A surface crowded with arginine and lysine, and broken by histidine, tyrosine and methionine, poses a mixed chemical problem: a binder must accommodate well-hydrated charges while covering the nonpolar patches between them. The target here is 30S ribosomal protein S27e from Candidatus Thermoplasmatota, and the binder is a helical minibinder of 87 residues.

Target sequence: MRRRTLDIRCSECGKLIFKYVKYGDGNLVKCHKDRILKDHSEKENRDVKCNCGNVIGKDRPHIIKMKGHAVTVE

Starting design: SHKRAIRQLKKLARKLRRDKNMTSDQAFALRKSFVKYIDILHAILLRLQATGGDPKAIREIMRQGSIHIRLLNAADNRLARIEDAMD

Predicted starting complex, target first:
């Protein structure tokens, strides 16, 4: 059984963007908004961004579609 | 009952996979039951591990957790496909 709390950080500046609960193994292709414990992101139009300006994903109604290369996962 | 809860969760997983007209809000609502059950199992697992609980009980909780995480992942993938199709 795999349930983990992850730190999702900006690949450009290293700031924490999300604390996130992940169920199961595999890569973080999407973030489910109801599993975000802490949210330090900013939204501009349909972009989800670090406060440094780095775009880290696309906003959807219940998920964020991640740009995998824009973040590091710990 | 435990058996009734499992049967309902399996029924919800089948509906989520098969209903082609489901909205993202409907998919989101359906998968919350899987998350709730998995979190309950996880809390039980942590308690058993912290108190040196019966290894057989730990193994069974881990087995049930893994089964329901696979069902949750299927539901999550459905939700993602619905929201990707919104463009």
């Amino acid at each position: 059984m795999r349930r983990r709390t992850l730190d999702i950080r900006c690949s450009e500046c290293g700031k924490l963007i999300f604390k996130y609960v992940k169920y199961g193994d595999g890569n973080l292709v999407k973030c489910h908004k109801d599993r975000i414990l802490k949210d330090h992101s900013e939204k501009e139009n349909r972009d989800v961004k670090c406060n440094c300006g780095n775009v880290i994903g696309k906003d959807r109604p219940h998920i964020i579609k991640m740009k995998g290369h824009a973040v590091t996962v710990e | 009952s435990h058996k009734r809860a499992i049967r309902q969760l399996k029924k919800l997983a089948r509906k989520l996979r098969r209903d082609k007209n489901m909205t993202s809000d409907q998919a989101f609502a359906l998968r919350k039951s899987f998350v709730k059950y998995i979190d309950i199992l996880h809390a039980i697992l942590l308690r058993l591990q912290a108190t040196g609980g019966d290894p057989k009980a730990i193994r069974e909780i881990m087995r049930q957790g893994s089964i329901h995480i696979r069902l949750l992942n299927a539901a999550d993938n459905r939700l993602a496909r619905i929201e990707d199709a919104m463009d």

All structures, and all gains, losses and ties in binding, are computed rather than measured. Each variant is made from the best design so far, and residues belong to the binder unless marked as the target's.

How is a variant with H to Y at position 42 and M to L at position 62 predicted to rank against the starting design?

Result: About level, so the starting design stays. On helix 2, Y42 rests against target M1 and R3 as histidine does, suggesting that either ring fits. On helix 3, residue 62 only grazes target M1 in both forms.

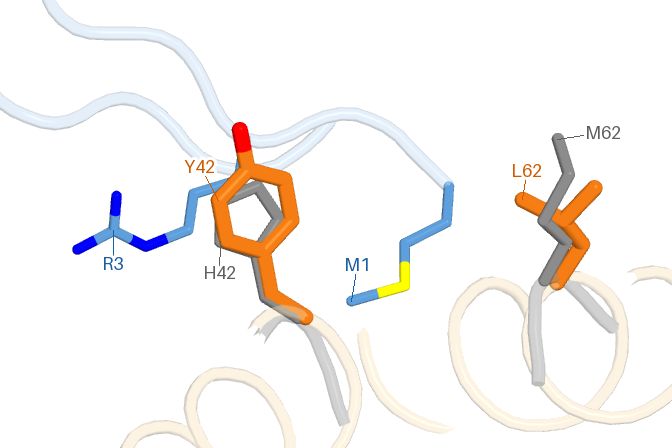
H to Y at position 42 and M to L at position 62 near target M1 and R3, with old side chains gray, new ones orange and target residues blue. Here and below, any dashes link polar atoms that lie close in one sampled model; the description keeps to bonds found in a majority of the models.

Is predicted binding diminished by D to T at position 25 and I to M at position 38?

Result: Yes, greatly. On helix 2, T25 loses the aspartate's hydrogen bond to target H62, and residue 38 leaves target Y23 for target M1. S66 also loses its bond to the target backbone. Either edit could be responsible.

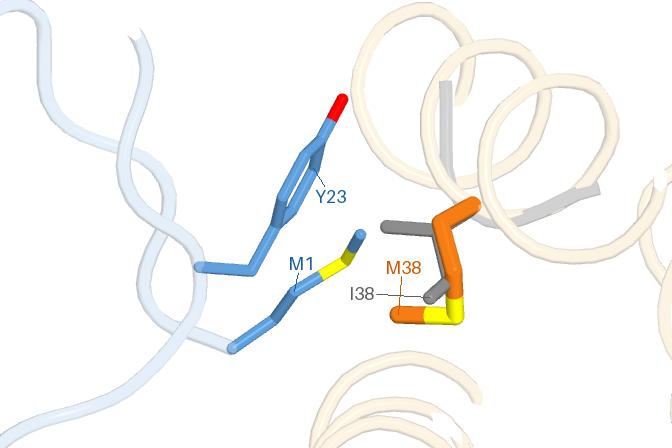
I to M at position 38, with target M1 and Y23.

Is predicted binding preserved, improved or reduced following V to P at position 35 and D to V at position 76?

Result: Sharply reduced, and the binder cannot be placed reliably. V35 normally lies against target Y23, while D76 touches target H32 and forms a salt bridge with target R35. Proline may distort helix 2, and valine cannot pair with a charge.

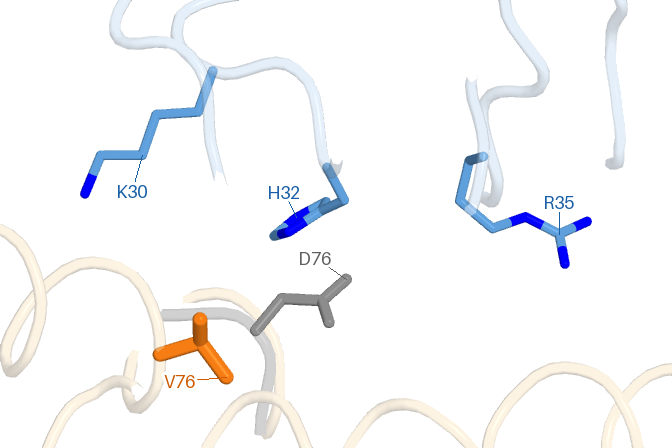
D to V at position 76, with target K30, H32 and R35.

Where is a variant with I to R at position 38 and E to R at position 83 expected to rank?

Result: Far below the best design so far, with no dependable bound structure. I38 normally contacts target Y23, and E83 hydrogen-bonds to the backbone of target H62 and I63. Arginine cannot accept such bonds, and both edits add positive charge facing a basic surface.

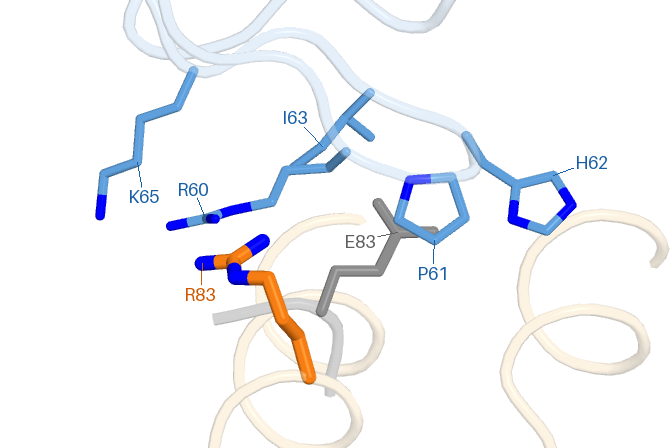
E to R at position 83, laid onto the earlier pose beside target R60, P61, H62, I63 and K65.

Does modelled binding weaken with D to S at position 76 and M to I at position 86?

Result: Yes, it weakens. S76 still touches target H32, but a hydrogen bond replaces the salt bridge to target R35. Near the end of helix 3, I86 lacks methionine's contact with target P61. Lost charge and lost packing may both contribute.

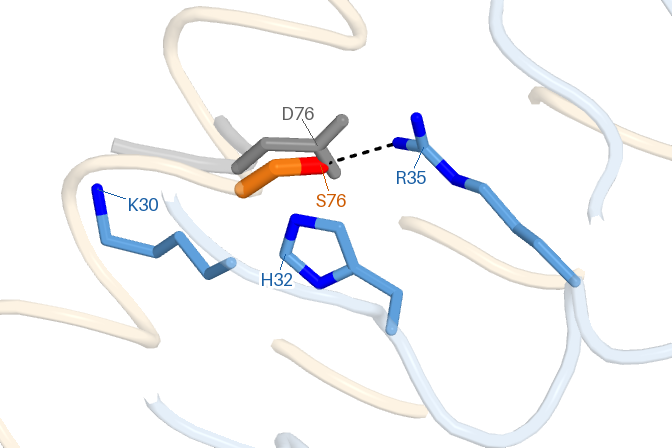
D to S at position 76, with target K30, H32 and R35.

What happens to predicted binding after D to K at position 39 and L to K at position 72?

Result: It falls steeply, and the binder shifts. K39 gives up a salt bridge to target R3 and a hydrogen bond to target Y23. Where leucine lies against target Y23 and R35, K72 brings a like charge near that arginine. Repulsion is a plausible cause.

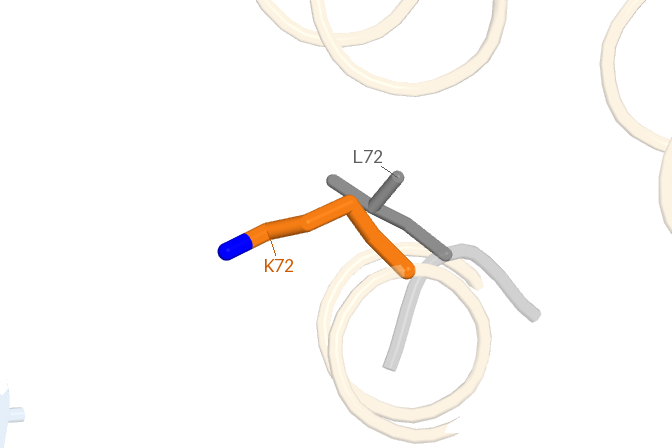
L to K at position 72, with the old binder laid onto the new pose and no target residue near enough to draw.

How does a variant with I to Q at position 61 and D to N at position 84 rank in computed binding?

Result: Far below the best design so far, with its placement uncertain. I61 only brushes target M1, and D84 only brushes target R60 and K65, so direct contacts do not explain a loss this large.

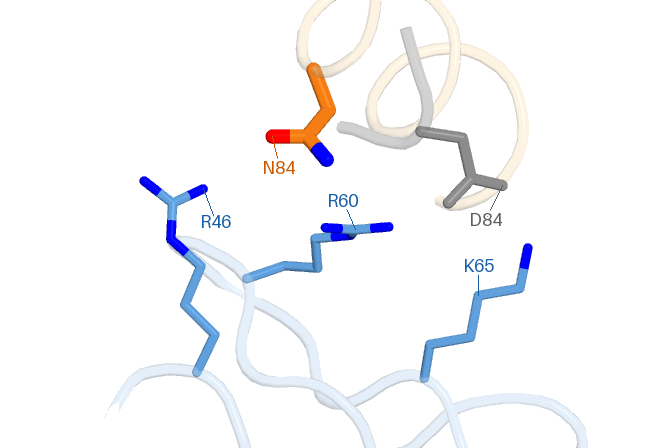
D to N at position 84, laid onto the earlier pose beside target R46, R60 and K65.

Is binding expected to diminish with D to Q at position 76 and N to D at position 77?

Result: Yes, severely, and no reliable complex emerges. Glutamine removes the charge that pairs with target R35, while aspartate replaces an asparagine hydrogen-bonded to target K30. An acid one position along helix 3 apparently cannot stand in for the original pair.

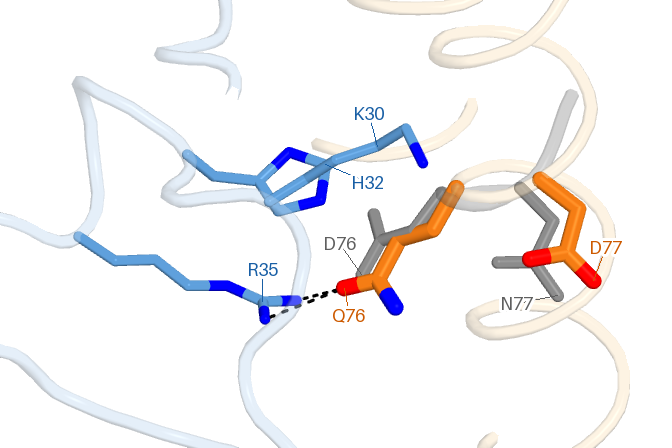
D to Q at position 76 and N to D at position 77, with target K30, H32 and R35.

Is modelled binding preserved, improved or reduced following N to Y at position 73 and E to L at position 83?

Result: Greatly reduced, with no trustworthy placement. Leucine cannot reproduce the hydrogen bonds from E83 to target H62 and I63. N73 lightly touches target Y23 and G24, where a bulky ring might also fit poorly.

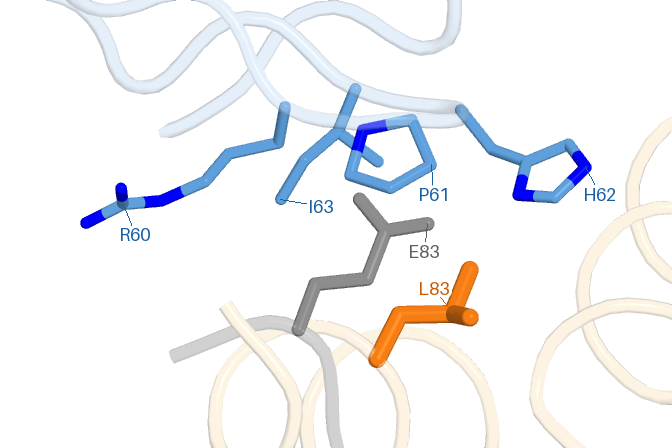
E to L at position 83, laid onto the earlier pose beside target R60, P61, H62 and I63.

Where do predictions place a variant with V to D at position 35 and M to L at position 62?

Result: Below the best design so far. D35 still meets target Y23 and gains a salt bridge to target R35, but sits near the like charge of target D34. D25 and S66 lose their hydrogen bonds. L62 still grazes target M1 and is tolerated in an earlier variant, making D35 the likelier cause.

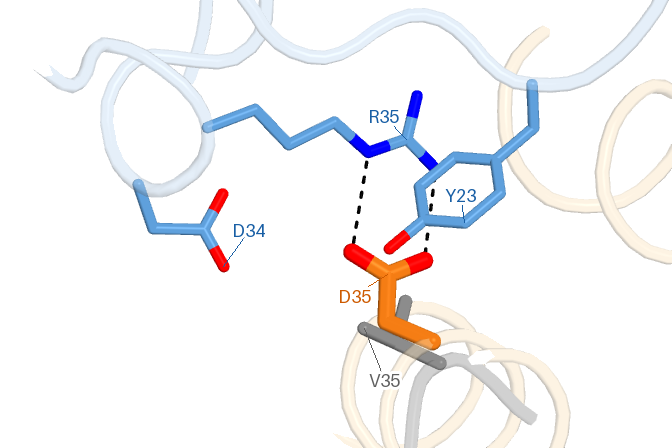
V to D at position 35, with target Y23, D34 and R35.

Is predicted binding diminished by F to W at position 28 and D to E at position 39?

Result: No, it is enhanced, and both edits carry forward. W28 keeps phenylalanine's contact with target H62, and its ring NH allows a hydrogen bond to target D34. The longer E39 retains the bonds to target R3 and Y23 and adds packing against both. This variant alone cannot divide the credit.

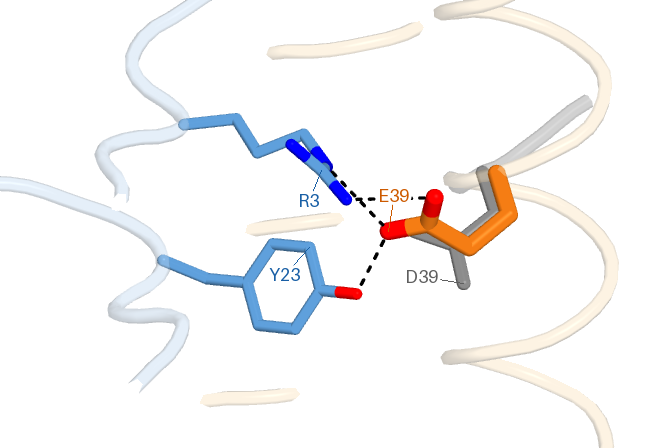
D to E at position 39, with target R3 and Y23.

Is computed binding preserved, improved or reduced following E to D at position 39 and I to K at position 40?

Result: Preserved, and neither edit is kept. D39 packs less closely but still bonds to target R3 and Y23. Residue 40 makes no lasting contact with the target in either form.

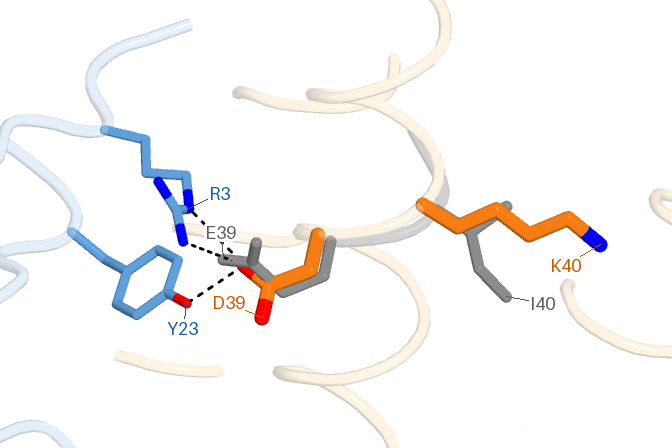
E to D at position 39 and I to K at position 40, with target R3 and Y23.

How is a variant with E to D at position 39 and T to S at position 51 predicted to rank?

Result: Level with the best design so far, which stays. Neither side chain at 51 engages the target, and D39 again keeps its polar bonds. Either acid seems adequate, pointing to W28 as the likelier source of the earlier gain.

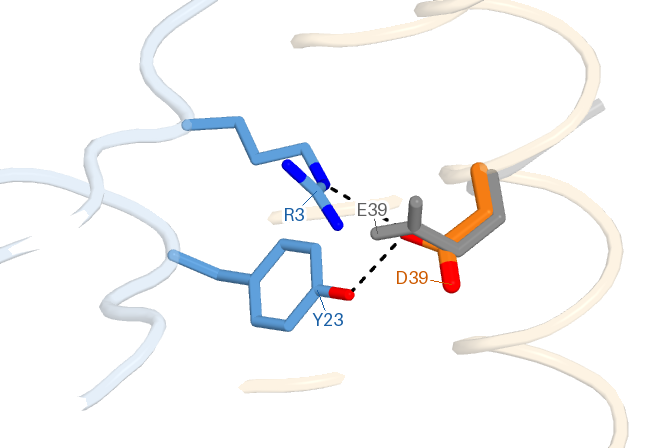
E to D at position 39, with target R3 and Y23.

Does modelled binding weaken with H to L at position 42 and L to Y at position 72?

Result: Yes, markedly, leaving the bound arrangement uncertain. Leucine removes the ring that meets target M1 and R3, while tyrosine may be too large for the place L72 occupies against target Y23 and R35. The effects cannot be separated.

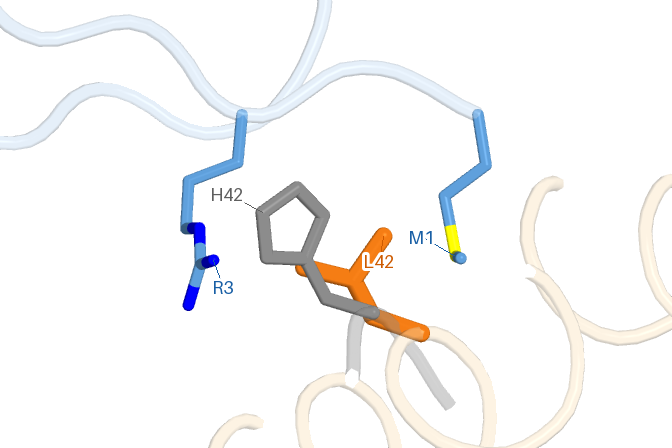
H to L at position 42, with target M1 and R3.

What happens to predicted binding after D to L at position 25 and D to K at position 76?

Result: It drops sharply, with no reliable placement. Leucine cannot hydrogen-bond to target H62 as D25 does, and lysine would turn attraction to target R35 into repulsion.

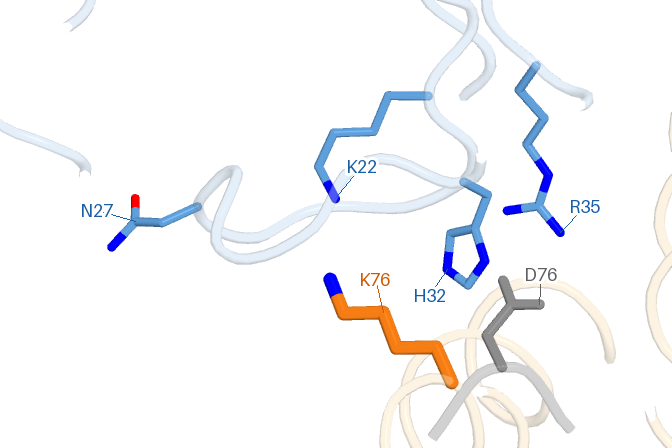
D to K at position 76, laid onto the earlier pose beside target K22, N27, H32 and R35.

Where is a variant with R to P at position 31 and E to D at position 39 expected to rank?

Result: Above the best design so far, and both edits carry forward. R31 pairs with target D34 but lies near the positive target R35, which P31 merely grazes. D39 keeps its bonds to target R3 and Y23. Elsewhere, N73 bonds to the target Y23 backbone and D84 pairs with target R60, although W28 and E83 each lose a hydrogen bond. Since D39 appears neutral in earlier variants, relief of repulsion at 31 is a plausible explanation.

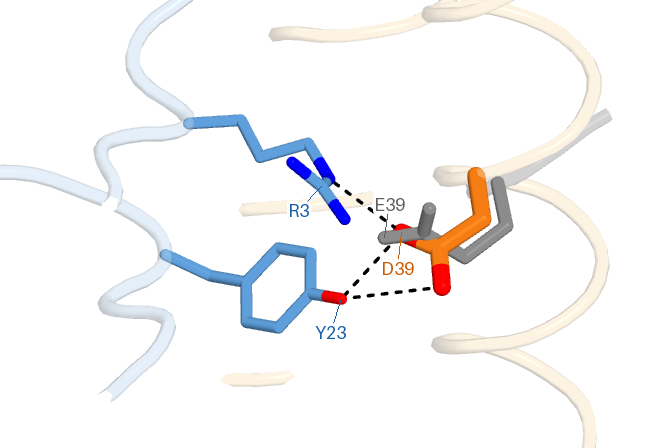
E to D at position 39, with target R3 and Y23.

Is predicted binding diminished by H to Y at position 2 and S to N at position 66?

Result: No, it is enhanced, and both edits are kept. Residue 66 trades a hydrogen bond to the backbone of target M1 for one to that of target R2. W28 and E83 regain their lost bonds, while N73 loses its own. Residue 2, on helix 1, has no stable target contact, so N66 is the likelier contributor, though it is not tested alone.

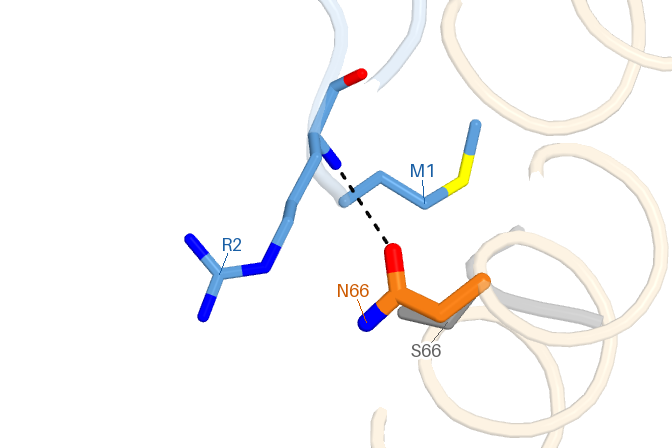
S to N at position 66, with target M1 and R2.

Is modelled binding preserved, improved or reduced following S to Y at position 24 and P to W at position 31?

Result: Greatly reduced. Y24 touches target H62 without serine's hydrogen bond, and W31 spreads across target H32, D34 and R35. Despite new polar contacts from N73 and D76, both D25 and W28 lose hydrogen bonds and V35 leaves target Y23. The added bulk may displace better-suited contacts.

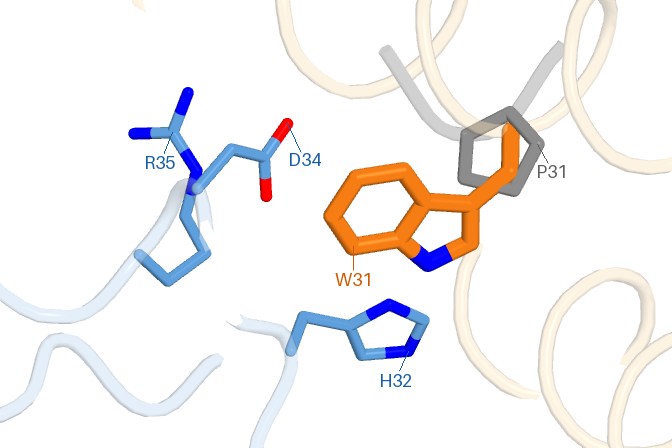
P to W at position 31, with target H32, D34 and R35.

The best design overall differs from the start by Y2, W28, P31 and N66. It is predicted to bind far better, with a confidently modelled interface.

Final design: SYKRAIRQLKKLARKLRRDKNMTSDQAWALPKSFVKYIDILHAILLRLQATGGDPKAIREIMRQGNIHIRLLNAADNRLARIEDAMD

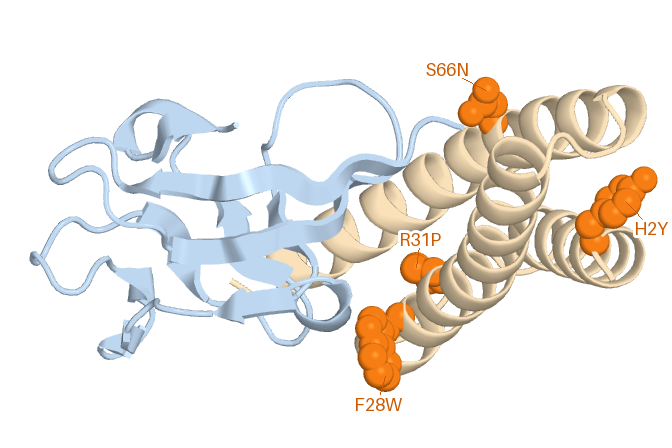
The final complex, with the target pale blue, the binder pale orange and side chains that differ from the start as orange spheres.

The predictions favor acids on helices 2 and 3 matched to particular partners: D or E at 39 for target R3 and Y23, D76 for target R35, E83 for the backbone of target H62 and I63, and D84 and the terminal D87 near target R60. They also favor hydrogen bonds from S24 and D25 to target H62, W28 to target D34, N66 to the target R2 backbone and N77 to target K30. Aliphatic side chains at 35, 38, 69 and 72 cover target Y23, while a ring at 42 meets target M1 and R3. Of the residues tried at 31, compact proline appears in the best designs.

Because the edits come in pairs, these preferences remain inferences. The predictions argue against removing or reversing the interface acids, placing charge in the patch around target Y23, and adding large rings at 24, 31 or 72.